# Reading substitutions in a minibinder against a Pseudomonadota nucleotidyltransferase

The target is a nucleotidyltransferase from Pseudomonadota, or possibly one domain of it: MRPSVAINLKRAAVRELANRFHTANPRIFGSVLHGTDQDGSDLDVLVDALPGTTLFDLGGLQAELEDLLGVRVDVLTPGDLPPKIRDRVLAEAQPV

The starting binder has 87 residues: PTPLEQLRALLEKLDIFGRAYLSMPKMDPRVAEAVRRRNRVRLDFIQEHLEDIEREQGPFSEEAKEAIRRLRRLIAEYLEIYKDPGQ

Here is the predicted structure of the unmutated complex.
């Protein structure tokens, strides 16, 4: 299944999972944002980590999103992005 | 930030990878696999960041050179630890 199709079916559930795992402001970027996603593409999700968010929260969120959506998901925070691309990705990412 | 400050921040990020690796055997296997995959992507970004610093921000103090050598060693170690299962 294309990630763009999967996310469009489940937007509210994605927002709920992000909140449950102590993150905020889930956004998409990468191939899904630009409409170039294909079967087998990863879904790139950007979140803000709230105070107290742990490695287990972010890994757990990624695992639960993969179960919910049936596609590979990469969960990242702004700090995970290389500085060279960070501002561009933050500016163009679209809210879930 | 100065080159040395950026290099030290990368070293601090890499401390998390060691602690995560020690914790993964205690996790639900599904969560552990997600952590492994996530950390592999983050390692690629850390390597890119180090390469950008080395290419663009020299010459370096002796302290910064030591930090670069340590970062290269740790990144190589963690790339092996966190490699994709299909490689």
């Amino acid at each position: 299944m294309r990630p763009s199709v999967a996310i469009n079916l489940k937007r509210a559930a994605v927002r709920e999972l992000a909140n449950r795992f102590h993150t905020a402001n889930p956004r998409i970027f990468g191939s899904v944002l630009h409409g170039t996603d294909q079967d087998g593409s990863d879904l790139d999700v950007l979140v803000d980590a709230l105070p107290g968010t742990t490695l287990f929260d972010l890994g757990g969120l990624q695992a639960e999103l993969e179960d919910l959506l049936g596609v590979r998901v990469d969960v990242l925070t702004p700090g995970d992005l290389p500085p060279k691309i960070r501002d561009r990705v933050l500016a163009e990412a679209q809210p879930v | 930030p100065t080159p040395l400050e950026q290099l030290r921040a990368l070293l601090e990020k890499l401390d998390i990878f060691g602690r995560a690796y020690l914790s993964m055997p205690k996790m639900d296997p599904r969560v552990a696999e997600a952590v492994r995959r996530r950390n592999r992507v983050r390692l690629d970004f850390i390597q890119e960041h180090l390469e950008d610093i080395e290419r663009e921000q020299g010459p370096f103090s002796e302290e910064a050179k030591e930090a670069i050598r340590r970062l290269r060693r740790l990144i190589a170690e963690y790339l092996e630890i966190y490699k994709d299962p299909g490689q």

The target's site combines nonpolar surface (Leu55, Phe56, Leu76 and Leu81 through Pro83) with acidic side chains (Glu64, Glu66, Asp67, Asp74 and Asp80), polar Gln62 and basic residues such as Arg72 and Lys84. The binder meets it mainly through helix 2. Every structure here is predicted, and every outcome is computed from those models, with nothing measured.

Each variant changes the current lead, initially the starting binder, and is compared with it.

## Variant 1: threonine in place of Arg38

This substitution ranks far better and becomes the current lead. Arg38 touches the target's Leu58, hydrogen-bonds to its Val75 backbone and pairs with its Asp80. Threonine instead hydrogen-bonds to target Gln62 and Asp74 and rests against Leu76.

On binder helix 1, Ile16 and Phe17 now reach target Leu55, and Ala20 reaches target Phe56. The shorter side chain probably lets the binder settle closer, outweighing the lost salt bridge.

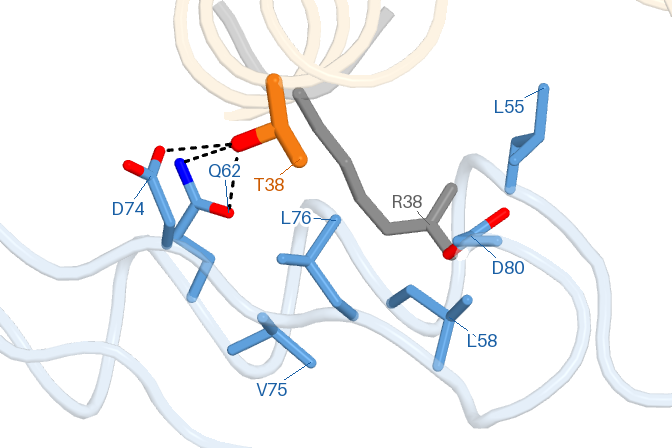
Threonine (orange) in place of binder Arg38 (gray), with target residues in blue, including Gln62, Asp74, Leu76 and Asp80. Dashes in these pictures mark polar contacts in a single prediction; the text counts only contacts that most of the models share.

## Variant 2: glutamine in place of Ala34, tyrosine in place of His49

The pair ranks about the same, so the lead stays. Gln34 keeps alanine's contacts with target Gly59 and Gln62, adding Ala63 and a hydrogen bond to Glu66. Tyr49 lies against target Pro83 as histidine does, while binder Thr38 loses target Leu76. An extra hydrogen bond may gain little when its partners must give up water to form it.

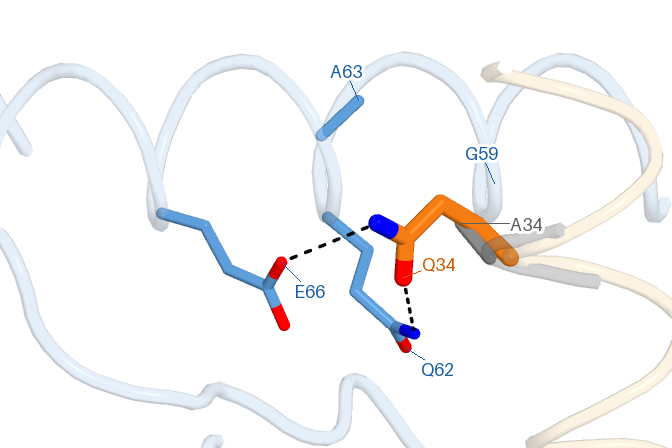
Glutamine in place of Ala34, beside target Gly59, Gln62, Ala63 and Glu66.

## Variant 3: tyrosine in place of Val35, glutamine in place of Arg37

Predicted affinity is far lower. Val35 touches both Leu55 and Phe56 of the target, whereas tyrosine keeps only Leu55, and binder Phe17, Ala20 and Val31 lose contacts with that patch. Gln37 hydrogen-bonds to target Arg72 but gives up arginine's links to Glu66 and the Val73 backbone. The bulky ring may prop the interface open, though either substitution could contribute.

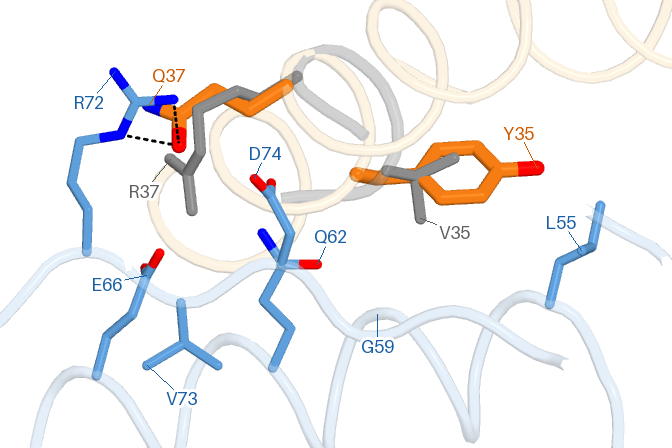
Tyrosine in place of Val35 and glutamine in place of Arg37, with target Leu55, Glu66, Arg72 and Val73.

## Variant 4: isoleucine in place of Val41

The change is predicted to be tolerated, with no clear gain, and is not kept. Valine at this helix 2 position contacts target Leu76. Isoleucine, one carbon larger, also reaches Asp74, but binder Thr38 loses its hydrogen bond to that aspartate, so the effects may cancel.

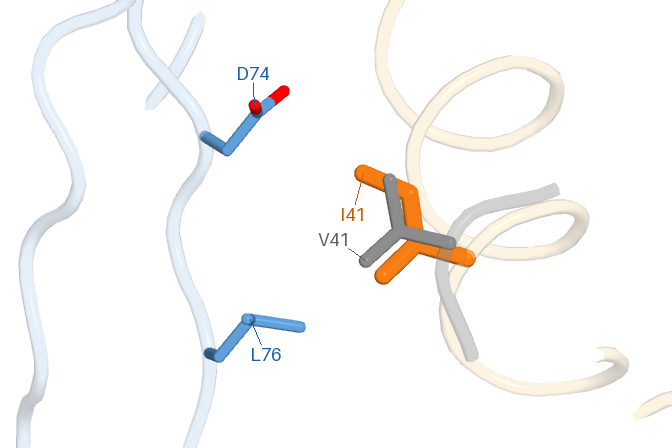
Isoleucine in place of Val41, next to target Asp74 and Leu76.

## Variant 5: serine in place of Thr38, isoleucine in place of Glu48

This variant ranks worse. Serine only grazes target Gln62 and Val75, without threonine's hydrogen bonds or its contact with Leu76. Binder Val35 also loses target Leu55, and binder Arg37 its backbone hydrogen bond. Position 48 meets target Pro82 either way. Threonine's methyl group may help position its hydroxyl, but this pair does not isolate that effect.

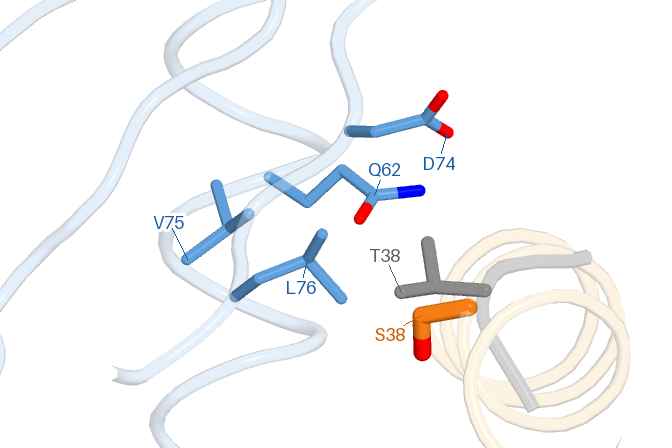
Serine in place of Thr38, among target Gln62, Asp74, Val75 and Leu76.

## Variant 6: tyrosine in place of Val35, valine in place of His49

A much weaker binder is expected. Tyr35 exchanges target Phe56 for Gly59, and binder Ile16, Phe17 and Ala20 all come away from the target's Leu55 and Phe56. Val49 keeps target Pro83 and adds Pro82. Both tyrosine-35 variants shed helix 1 contacts, which suggests that the ring is too large for this space.

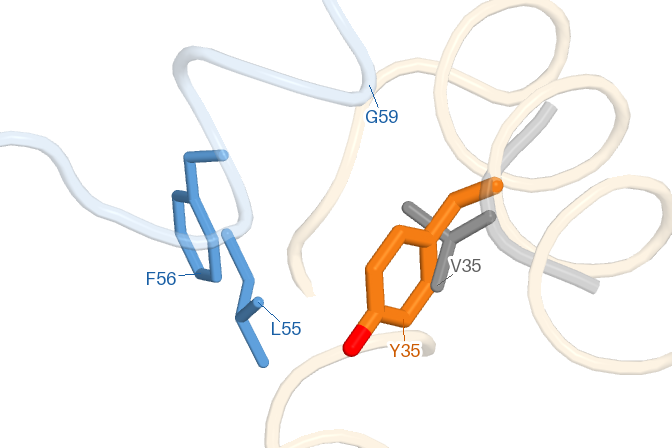
Tyrosine in place of Val35, facing target Leu55, Phe56 and Gly59.

## Variant 7: glutamate in place of Ala20, histidine in place of Val35

By the score, this pair is inferior. Both new side chains touch target Leu55, and neither retains Phe56. Binder Ile16, Phe17 and Ser23 lose their hold on the patch too. A charge and a polar ring are plausibly poor partners for a greasy surface, although their separate costs are unknown.

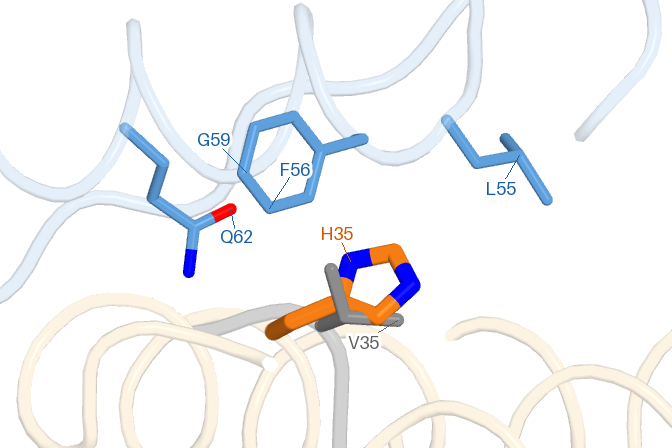
Histidine in place of Val35, near target Leu55, Phe56, Gly59 and Gln62.

## Variant 8: isoleucine in place of both Val41 and Glu48

Together these are predicted to be advantageous, and both join Thr38 in the current lead. Ile41 again adds target Asp74 at the cost of a hydrogen bond from binder Thr38. Ile48 sits against target Pro82, as glutamate does.

Since Ile41 alone is neutral, Ile48 appears to make the difference in this background. The contacts do not show why, but a hydrocarbon may suit the proline ring better than a carboxylate does.

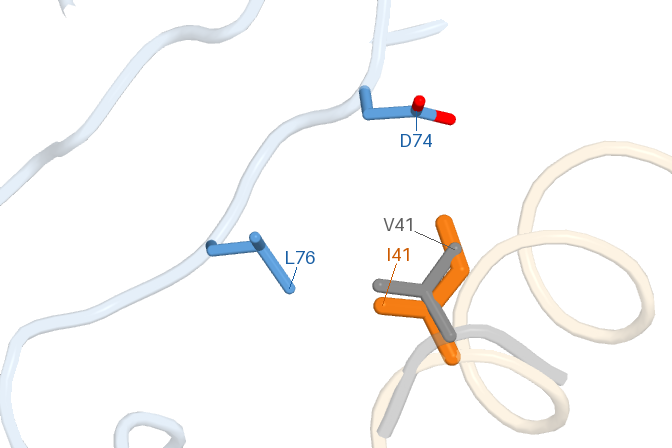
Isoleucine in place of Val41, with target Asp74 and Leu76.

## Variant 9: glycine in place of Thr38, glutamate in place of His49

Predicted affinity is lower. Glycine makes no lasting contact where threonine engages target Gln62 and Leu76, and binder Met24 and Val31 slip off target Phe56. Glu49 still meets target Pro83. The missing side chain and glycine's tendency to loosen helices are possible causes, as is the new charge.

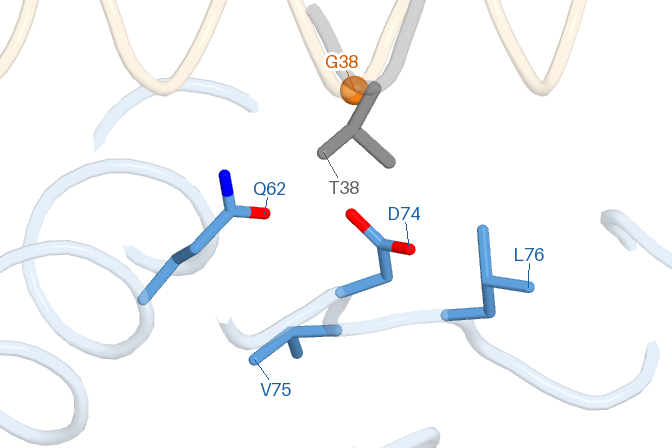
Glycine in place of Thr38, opposite target Gln62, Asp74, Val75 and Leu76.

## Variant 10: glutamate in place of Lys13, alanine in place of Val35

The combination ranks far worse. Lys13, on helix 1, donates a hydrogen bond to the target's Gly79 backbone, which glutamate cannot replace. Ala35 only skims target Leu55, and binder Phe17, Ala20 and Met24 lose their contacts with that nonpolar patch. Alanine may underfill the space valine occupies, though the charge reversal could matter as much.

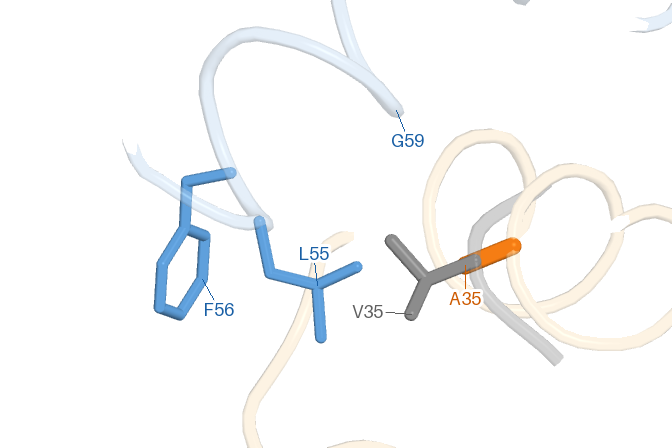
Alanine in place of Val35, beside target Leu55, Phe56 and Gly59.

## Variant 11: leucine in place of Arg30, lysine in place of Ile41

These substitutions are predicted to be damaging. Arg30, early in helix 2, forms salt bridges with target Glu64 and Asp67, whereas leucine manages only a glancing contact with Ala63. Lys41 retains isoleucine's contacts and adds salt bridges to target Asp44 and Asp74, while binder Met24 and Val35 lose nonpolar contacts. New charge pairs in one place do not necessarily repay losses in another.

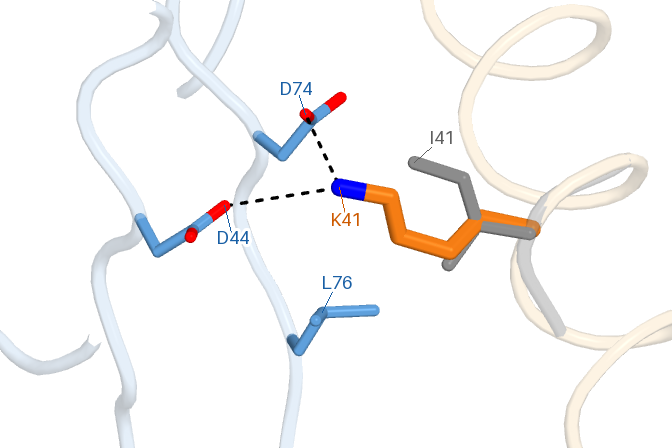
Lysine in place of Ile41, with target Asp44, Asp74 and Leu76.

## Variant 12: isoleucine in place of Phe45, aspartate in place of Glu56

The result is far inferior by the score. Phe45 lies across target Leu81 and Pro82, while isoleucine touches Asp80 and Pro82. Along helix 2, Ala34 loses its backbone hydrogen bond, and Thr38 and Ile48 lose nonpolar contacts. Asp56 preserves the salt bridge to target Lys84, and binder Asp52 adds another, so the missing aromatic ring is the likelier cause, though unproven.

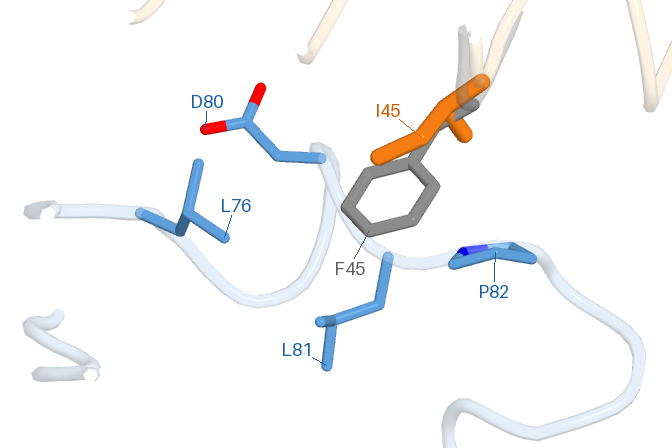
Isoleucine in place of Phe45, near target Leu76, Asp80, Leu81 and Pro82.

## Variant 13: asparagine in place of both Thr38 and Asp52

This is expected to be a weaker binder. Asn38 hydrogen-bonds to the target's Val75 backbone instead of engaging Gln62 and Leu76, and Asn52 has less contact with target Lys84 than aspartate does. Binder Phe17, Ala20 and Met24 also lose contacts, perhaps because changes along helix 2 alter how helix 1 sits.

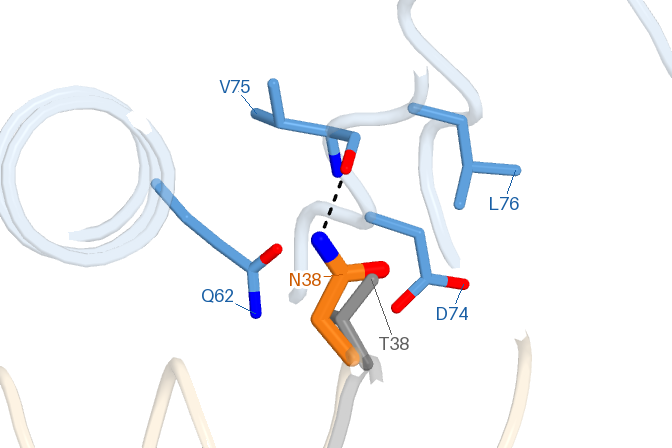
Asparagine in place of Thr38, among target Gln62, Asp74, Val75 and Leu76.

## Variant 14: tryptophan in place of Arg37

Predicted affinity is essentially unchanged, and arginine stays. Arg37 pairs with target Glu66 and Asp74 and bonds to the Val73 backbone, but it also lies close to the target's positive Arg72. Tryptophan rests against that arginine and hydrogen-bonds to target Asp74. Relief of charge repulsion may offset the lost polar links, which include binder Ala34's bond to target Gln62.

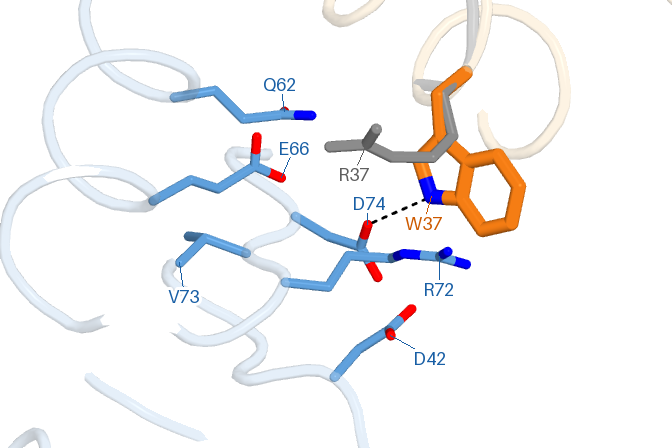
Tryptophan in place of Arg37, with target Glu66, Arg72, Val73 and Asp74.

## Variant 15: phenylalanine in place of Arg30, isoleucine in place of His49

The pair is predicted to be severely damaging. Phe30 forfeits the salt bridges to target Glu64 and Asp67 and hardly reaches Ala63. Ile49 adds target Pro82 to Pro83, but binder Phe17, Ala20 and Met24 lose contacts. Taken with variant 11, this suggests that the acidic patch prefers a positive partner, although neither variant changes position 30 alone.

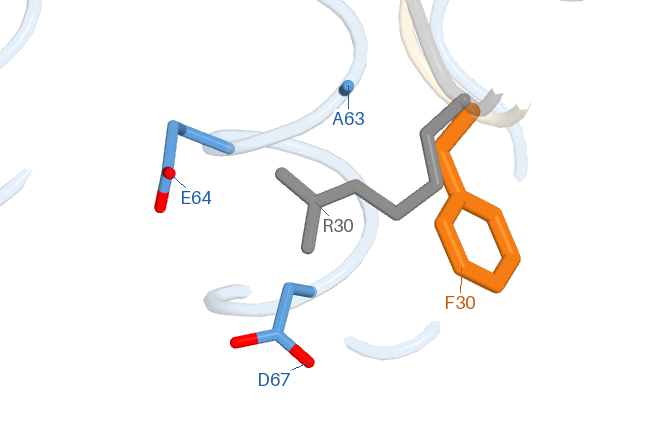
Phenylalanine in place of Arg30, facing target Ala63, Glu64 and Asp67.

## Variant 16: isoleucine in place of Phe17, tyrosine in place of Phe45

This variant ranks better, and both substitutions enter the current lead. Tyr45 keeps the ring against target Leu81 and Pro82 and extends to Ile85. Binder His49 gains target Pro82, while binder Asp52 loses Lys84. Ile17 touches target Leu55 more lightly than phenylalanine does. Tyrosine's longer reach is a reasonable explanation, but the credit belongs to the pair.

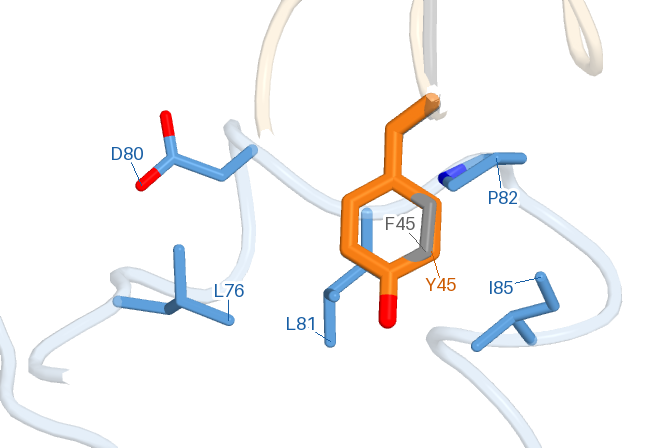
Tyrosine in place of Phe45, beside target Leu81, Pro82 and Ile85.

## Variant 17: aspartate in place of Glu33, serine in place of Thr38

The two are predicted to be tolerated, ranking about level with the lead, and are not kept. Neither acid at position 33 holds a contact with the target. Serine again loses threonine's grip on target Gln62 and Leu76, and binder Arg37 loses its links to target Val73 and Asp74. Binder Arg42 picks up target Leu76, which may compensate, but the contacts do not fully explain the even result.

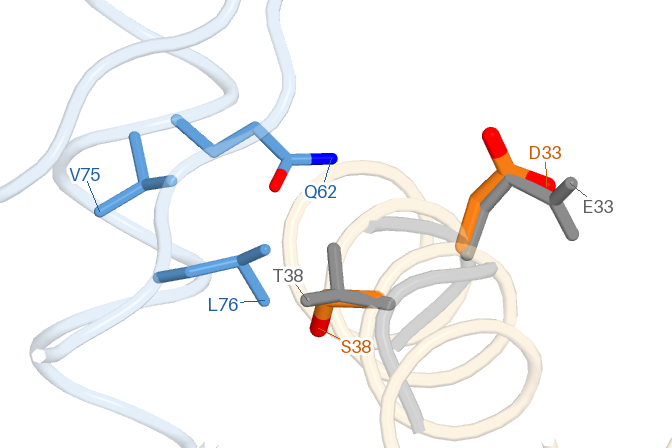
Aspartate in place of Glu33 and serine in place of Thr38, with target Gln62, Val75 and Leu76.

## Variant 18: methionine in place of Val31, glutamate in place of Arg42

This combination ranks far worse. In the lead, Val31 fits against target Phe56, Gly59 and Gly60, while Arg42 touches target Leu55, bonds to the Val75 backbone and pairs with Asp80. The variant cannot be placed reliably on the target, so its contacts are unknown. Crowding by methionine and repulsion between glutamate and target Asp80 are both plausible.

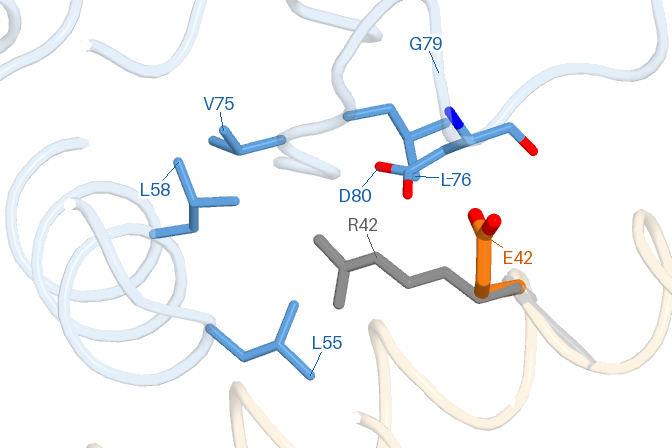
Glutamate in place of Arg42, overlaid on the earlier design's pose, with target Leu55, Val75 and Asp80.

## The final design and what the target wants

Variant 16 is the best of the series, ranking far better than the start, with a confidently predicted interface. It carries the substituted residues Ile17, Thr38, Ile41, Tyr45 and Ile48.

Its sequence is: PTPLEQLRALLEKLDIIGRAYLSMPKMDPRVAEAVRRTNRIRLDYIQIHLEDIEREQGPFSEEAKEAIRRLRRLIAEYLEIYKDPGQ

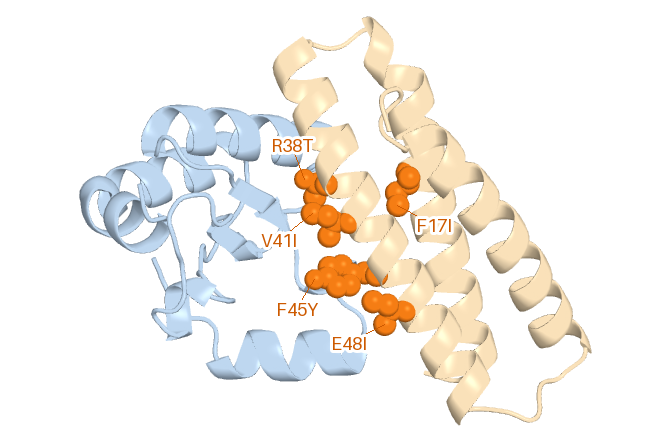
The whole final complex, with the target pale blue, the binder pale orange and the side chains that differ from the start as orange spheres.

The predictions favor compact side chains in the middle of binder helix 2. Threonine in place of Arg38 is the clearest case, a large gain from a single change. Serine there gives mixed results, and variants with glycine or asparagine rank worse. Binder Val31 and Val35, together with helix 1, cover the target's Leu55 and Phe56, and every variant that replaces either valine falls behind.

Farther along helix 2, the models prefer nonpolar contact: Ile41 against target Leu76, an aromatic ring at position 45 over target Leu81 and Pro82, and Ile48 beside that proline. They also favor retaining binder Arg30 opposite target Glu64 and Asp67, binder Arg42 opposite target Asp80, and binder Lys13 at the target's Gly79 backbone. Binder positions 34 and 37 look more permissive, accepting glutamine and tryptophan respectively.

On the binder, the predictions argue against arginine at 38, rings or alanine at 35, nonpolar residues at 30, acids at 13, 20 or 42, and loss of the ring at 45. Apart from the first, these warnings come from paired substitutions, so each is less certain on its own.